The binder covered a surface of nitric oxide synthase made up of a helix bearing exposed leucines and phenylalanines and a neighbouring cluster of loops with polar, charged and hydrophobic side chains.

Target sequence: MQVSIIYDSVFGNTERIARAIGSAFAPQDVQIIKITAADPAQVSAADLLIVGSPTRGFKATPAINTFLAKIPAQGLKGIKTAAFDTRIAENDISNKLLRFLMKTFGYAAHPIATRLQKKGGTQVSAPEGFYVEDSRGPLKNREPERATEWAKSILSSGKFS

Starting minibinder, 70 residues: MKKLTKEQVIEAGKKFLEYAKAHKIELAFKTPEEFLKMYKEGKYDAAIEAIKKLAKIFSDKEKKLLFQQQ

Here is the predicted structure of the unmutated complex.
Amino acid sequence: MQVSIIYDSVFGNTERIARAIGSAFAPQDVQIIKITAADPAQVSAADLLIVGSPTRGFKATPAINTFLAKIPAQGLKGIKTAAFDTRIAENDISNKLLRFLMKTFGYAAHPIATRLQKKGGTQVSAPEGFYVEDSRGPLKNREPERATEWAKSILSSGKFS
Amino acid sequence: MKKLTKEQVIEAGKKFLEYAKAHKIELAFKTPEEFLKMYKEGKYDAAIEAIKKLAKIFSDKEKKLLFQQQ
């Protein structure tokens, strides 16, 4: 089984989550690919494609969005998909309007998952978010461990290959 | 972007108008129904433009949470 994890990261938090996710798939063939090195052809080589991004203005980074747009129609047919993001917890936001906006417009992982599905992918897990303490991090306590556990749950589900 | 239900869009429009009125900020719409029409015309940008106009009420830290995340 081949697992590809494609991510963008601005301050390193999403990268740490991507690496924690990758650690769950050993001894599987795992490629952890920063968005700047990502190639749409690599999606066709994977049995499981995981895409992650920090949340910026309720969506993924421009680089992740551009990469997803370049995937051909049906380019993910036969490929299992999952999506994640890094985010601020809503309960950490004291401003009522800002908290309402985050609840209403959401985070990067859901649009990523939707776009993977529209390109023919079979979603095998609900989109997941991993928490940072502040806009630049650090990650909240034990979020890398929670990411590893999330990835193990995907592997054990038997919904892939 | 998360796709919103009609009810969610109306509620967002109400919130935008409530805060805009309280802070004397002009929006491109005057009723939640006008916001719904703008949103349905394929313009998630209507929501983003309203948020940008209301961003004046956020602190610098809150703006970073909204627009510059990890």

All structures and binding effects here were computed rather than measured, so experiments might show otherwise.

## Candidate 1: F16M, F58L, F67Y

Binder F16 rested on target L101 and F105, binder F58 on target N95, L97 and L101, and binder F67 grazed target R56 and G57. Under F16M, F58L and F67Y, predicted affinity went down. Binder M16 kept only target L101, binder L58 just reached target N95, and binder Y67 had no stable partner. Lost aromatic packing probably mattered, although no change was isolated. The starting design remained the incumbent.

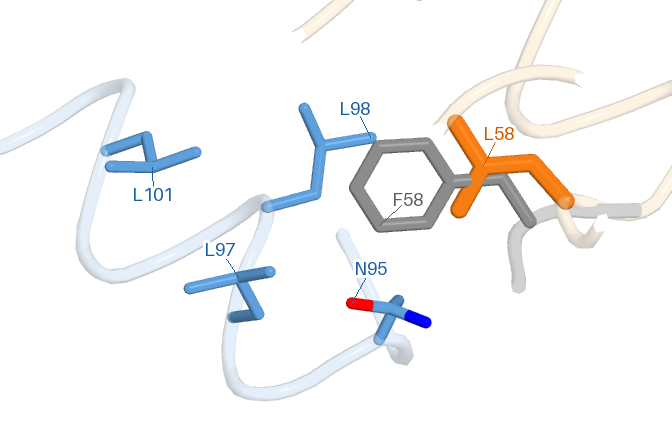
F58L is shown near target N95, L97 and L101, with the old side chain gray, the new one orange and target residues blue. These views use one predicted model apiece and draw its polar contacts as dashes; only those that persist from model to model count as bonds in the text.

## Candidate 2: Q69Y

Q69, in the binder's tail, lay against target T55. Q69Y made modelled binding stronger and was carried forward. The tyrosine met target V10, P54, R56 and T61 and hydrogen-bonded to that arginine. A large ring with a polar tip seemed to suit these mixed loops.

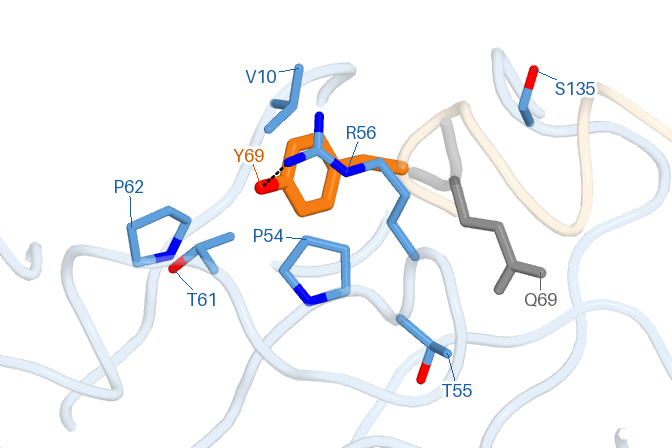
Q69Y appears among target V10, P54, T55, R56 and T61.

## Candidate 3: F16W, I57A, L66Y

Binder F16 touched target L101, and binder I57 skimmed target N95 and L97. Binder L66 met target L98 and shared a backbone hydrogen bond with target G57. Scoring F16W, I57A and L66Y suggested far poorer binding than the incumbent's. No reliable placement emerged, so crowding by the larger rings was only a guess.

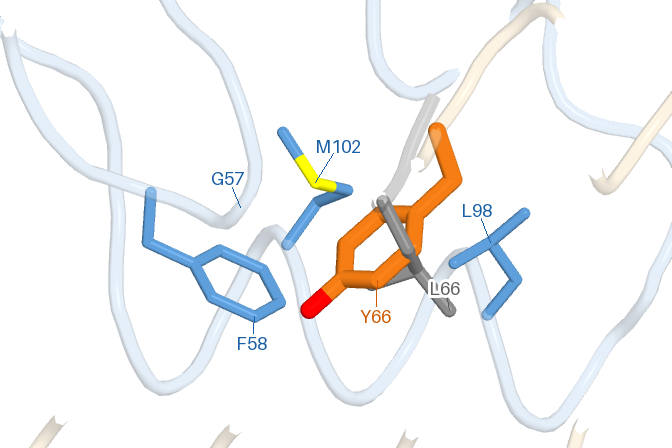
L66Y is drawn with target G57, F58 and L98.

## Candidate 4: K15E

K15, on the binder's first helix, leaned on target F100. For this binder, K15E was predicted to hinder binding. Glutamate kept that contact, while a salt bridge elsewhere, from binder K64 to target D134, disappeared. The local contacts did not explain the cost of reversing the charge.

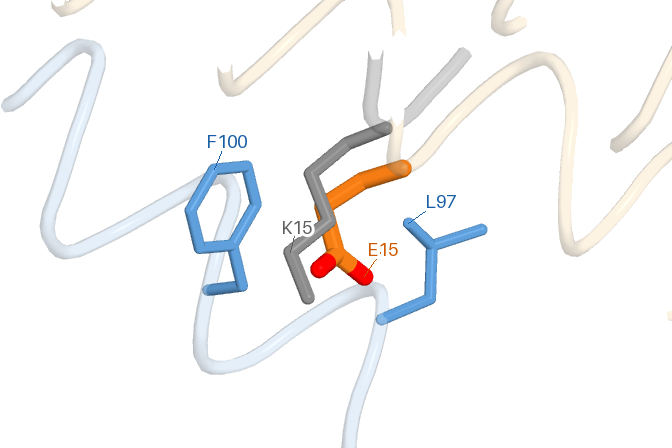
K15E is shown beside target L97 and F100.

## Candidate 5: F58T, L65A, Y69H

Binder F58 covered target N95, L97 and L98; binder L65 met target I88, I93 and M102; and binder Y69 sat among the target loops. Together, F58T, L65A and Y69H marked a large predicted regression from the incumbent. Threonine and alanine hardly reached the target, while histidine kept the loop contacts without the hydrogen bond to target R56. The blame could not be assigned to any one change.

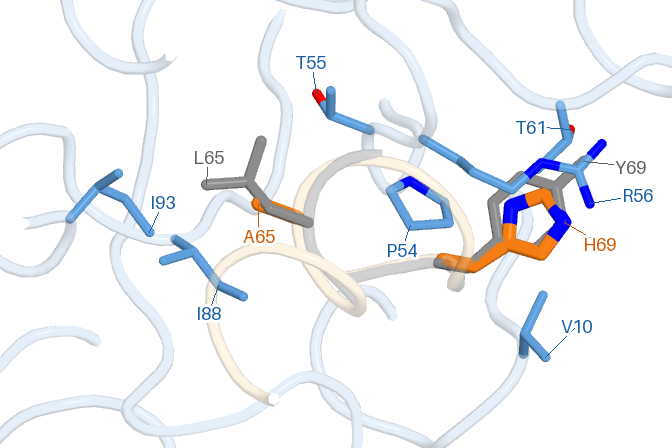
Y69H and L65A appear with target V10, P54, R56, I88 and I93.

## Candidate 6: Q68R

Q68, in the binder's tail, hydrogen-bonded to target S135. With Q68R introduced, computed affinity held about steady, and the incumbent stayed. Arginine gave up that bond and approached the like charge of target R136, and binder K64 lost its bridge to target D134. Neither lost interaction seemed essential in this design.

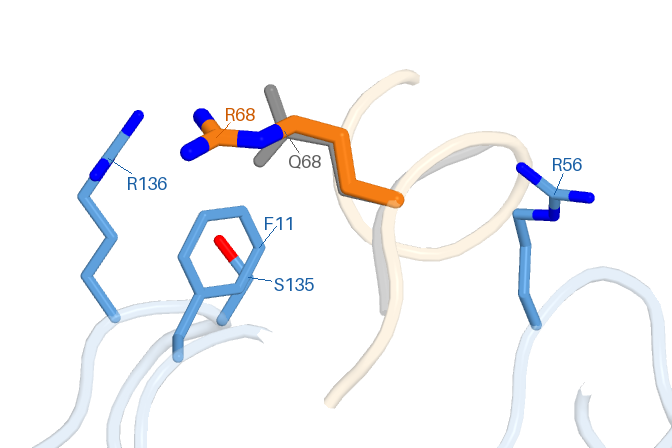
Q68R is drawn near target S135 and R136.

## Candidate 7: K64R

K64, on the binder's fourth helix, formed the salt bridge with target D134. Under K64R, predicted affinity went up sharply, giving a new incumbent. Arginine kept the bridge and also lay against the aspartate, perhaps because its broad guanidinium group engaged the carboxylate more fully. Elsewhere, binder K2 gained a backbone hydrogen bond with target F105, and binder K61 reached target I88.

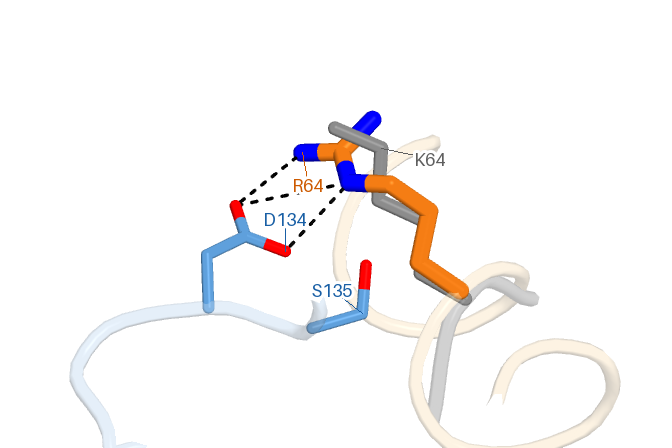
K64R is shown with target D134 and S135.

## Candidate 8: Q68G

Binder Q68 still hydrogen-bonded to target S135. Q68G made modelled binding much weaker. Glycine only brushed target T55 and R56, and the binder's N-terminus lost backbone bonds to target F58 and F105. Since arginine had surrendered the serine bond without evident cost, a likelier cause was that glycine loosened the tail.

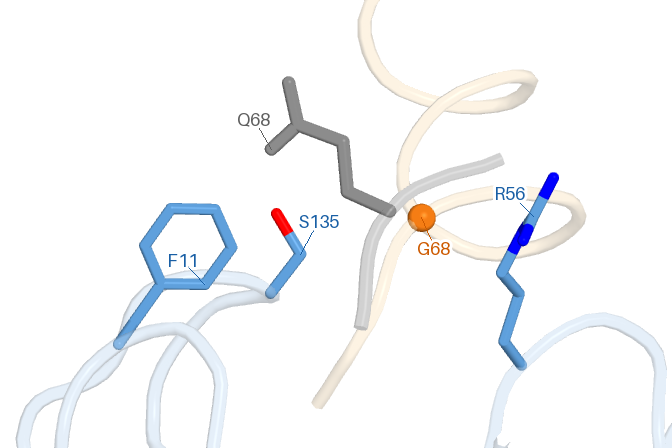
Q68G appears beside target F11, R56 and S135.

## Candidate 9: E62M

E62, on the binder's fourth helix, touched target I93, N95 and L98 and hydrogen-bonded to the asparagine's backbone. Scoring E62M suggested far poorer binding to the target. Methionine retained the packing but not the bond, and binder M1 lost contacts too. The site appeared to need a good hydrogen-bond acceptor as well as bulk.

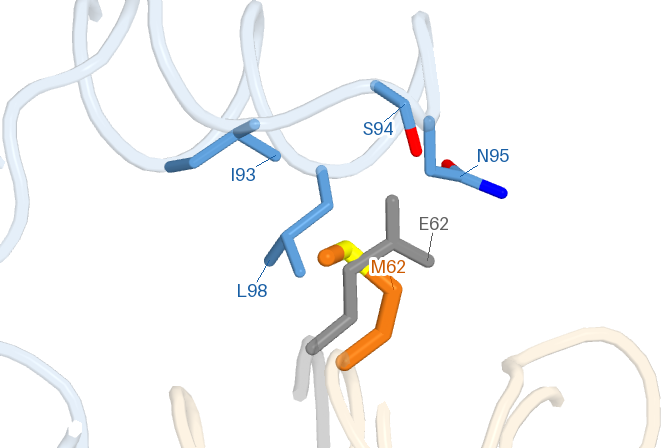
E62M is drawn with target I93, S94, N95 and L98.

## Candidate 10: Y19I

Y19, on the binder's first helix, rested on target L97. Y19I was predicted to hinder binding severely. Isoleucine touched the same leucine, so the contacts left the drop unexplained.

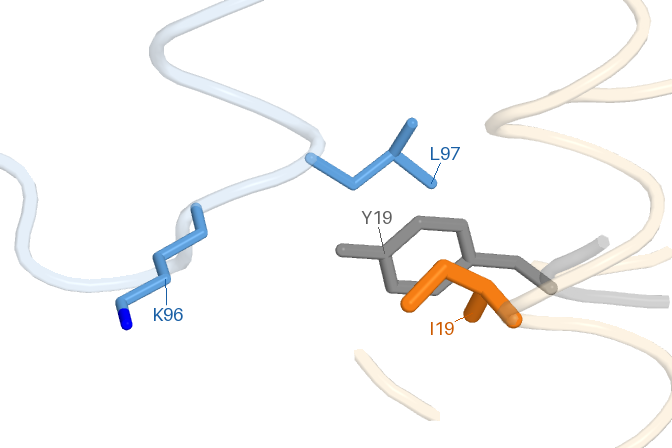
Y19I is shown near target K96 and L97.

## Candidate 11: Y69D

Binder Y69 contacted target V10, P54, R56 and T61. Y69D registered as a large computed regression from the incumbent. Aspartate formed a salt bridge with target R56 but lost target T61, and binder R64 no longer lay against target D134. A charge pair apparently could not replace the ring's broad surface, perhaps because stripping water from a carboxylate is costly.

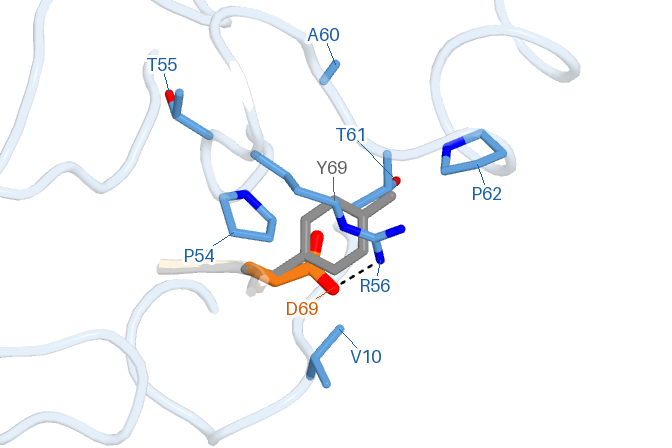
Y69D appears among target V10, P54, R56 and T61.

## Candidate 12: I51A, L65A, L66I

I51, on the binder's third helix, met target F58 and L101. On the fourth, binder L65 touched target I88, I93, L98 and M102, and binder L66 engaged target G57, F58 and L98. With I51A, L65A and L66I introduced, predicted affinity rose, and all three joined the incumbent.

Isoleucine preserved the leucine's packing and backbone bond, whereas binder A51 only grazed target L101 and binder A65 kept just target I88. Binder Y44 gained target F58 and K59 as binder M1 left them. Smaller side chains may have let the helices settle differently, but the credit belonged to the set.

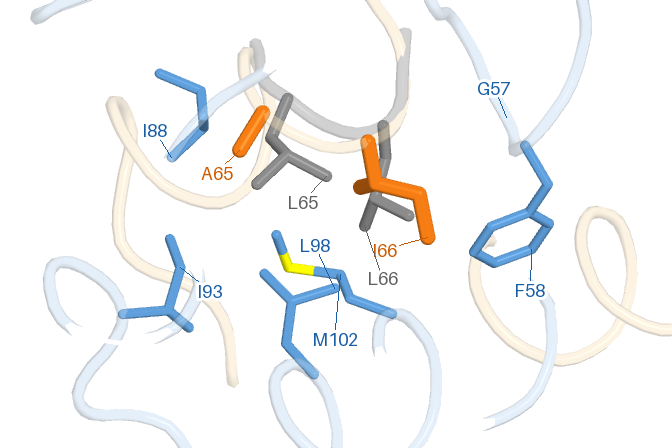
L66I and L65A are drawn with target G57, F58, I88 and L98.

## Candidate 13: I48F, L54Q, Y69R

On the binder's third helix, I48 lay against target G57 and F58, and binder L54 skimmed target L97. Binder Y69 hydrogen-bonded to target R56 among the loops. Under I48F, L54Q and Y69R, expected affinity went down steeply. The complex could not be modelled with confidence, leaving crowding by phenylalanine or repulsion between arginines as conjecture.

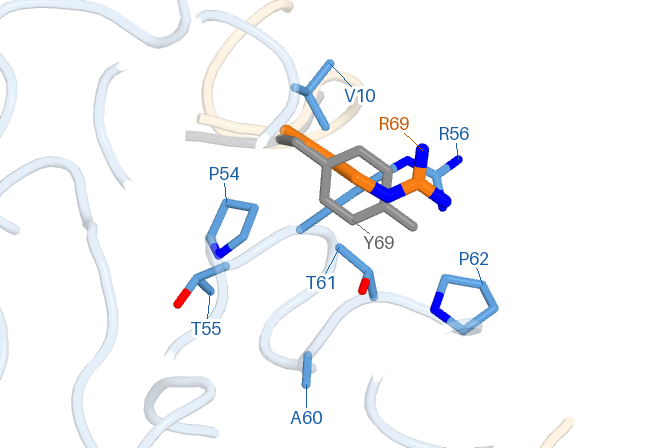
Y69R is shown with target V10, P54, R56 and T61.

## Candidate 14: Y39M

Y39, on the binder's second helix, touched target F105. Y39M made predicted binding little different and was not kept. Methionine reached the same ring, suggesting that this contact did not require an aromatic partner.

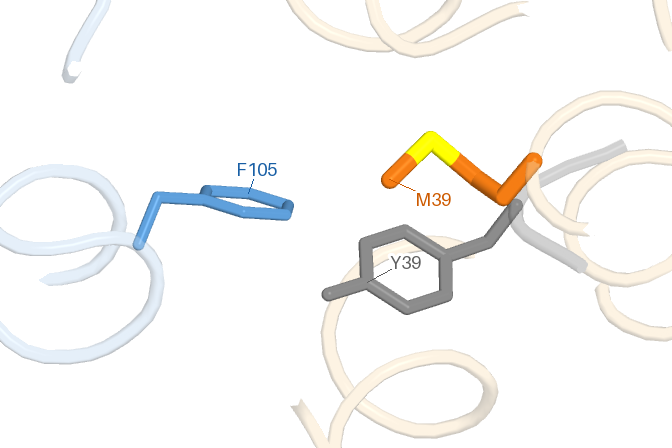
Y39M appears beside target F105.

## Candidate 15: Y44H

Y44, on the binder's third helix, spanned target F58, K59 and F105. Scoring Y44H suggested essentially unchanged binding, so tyrosine stayed. Histidine kept those partners and added a hydrogen bond to the backbone of target F105. Either ring seemed sufficient to cover the site.

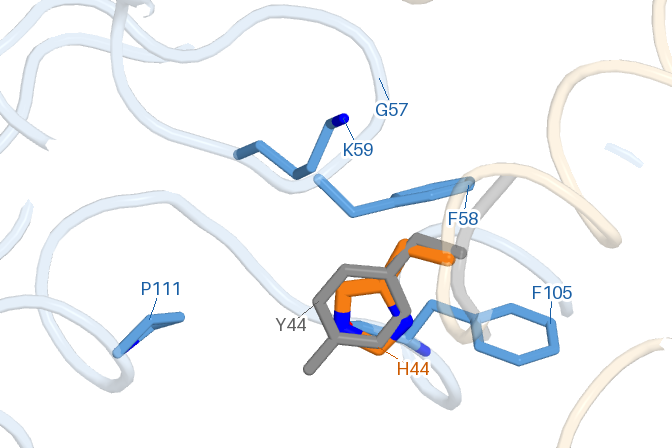
Y44H is drawn with target F58, K59 and F105.

## Candidate 16: F58D

Binder F58, in the loop before the fourth helix, covered target N95, L97 and L98. For this binder, F58D greatly hindered modelled binding. Aspartate hydrogen-bonded to target N95 but abandoned the leucines. Lost hydrophobic cover was the likely cause, consistent with the candidates that had carried leucine or threonine here.

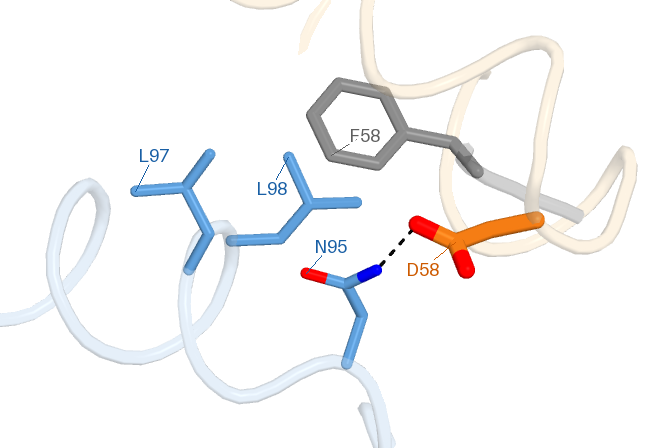
F58D is shown near target N95, L97 and L98.

## The resulting design

Candidate 12 was the best overall. It carried I51A, K64R, L65A, L66I and Q69Y, and was predicted to bind far better than the starting design, with a confidently modelled interface.

Final sequence: MKKLTKEQVIEAGKKFLEYAKAHKIELAFKTPEEFLKMYKEGKYDAAIEAAKKLAKIFSDKEKRAIFQYQ

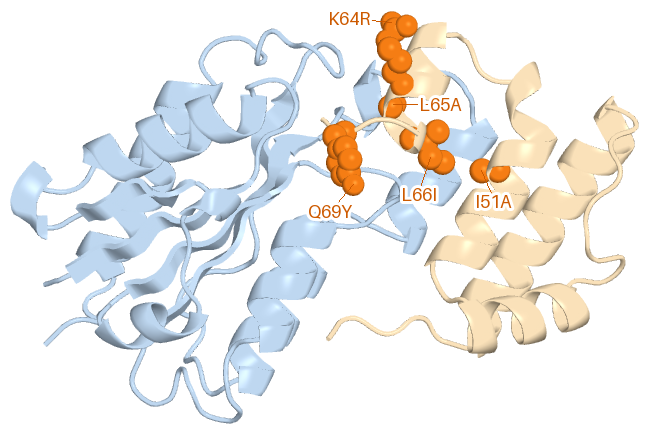
The final complex shows the target in pale blue, the binder in pale orange and side chains that differ from the start as orange spheres.

At the target's loops, the predictions favored binder Y69 against target V10, P54, R56 and T61, binder R64 paired with target D134, and binder E62 accepting hydrogen bonds from target S94 and N95. Along the hydrophobic helix, they favored aromatic rings at binder positions 19 and 58, over target L97. Alanines at binder positions 51 and 65 with isoleucine at 66 were supported only as a group, while binder positions 39 and 44 tolerated methionine and histidine, respectively.

The predictions argued against aspartate at binder position 58 or 69, glycine at 68, methionine at 62, isoleucine at 19 and glutamate at 15. Where aspartate replaced a well-packed ring, a new hydrogen bond or salt bridge did not make up the loss.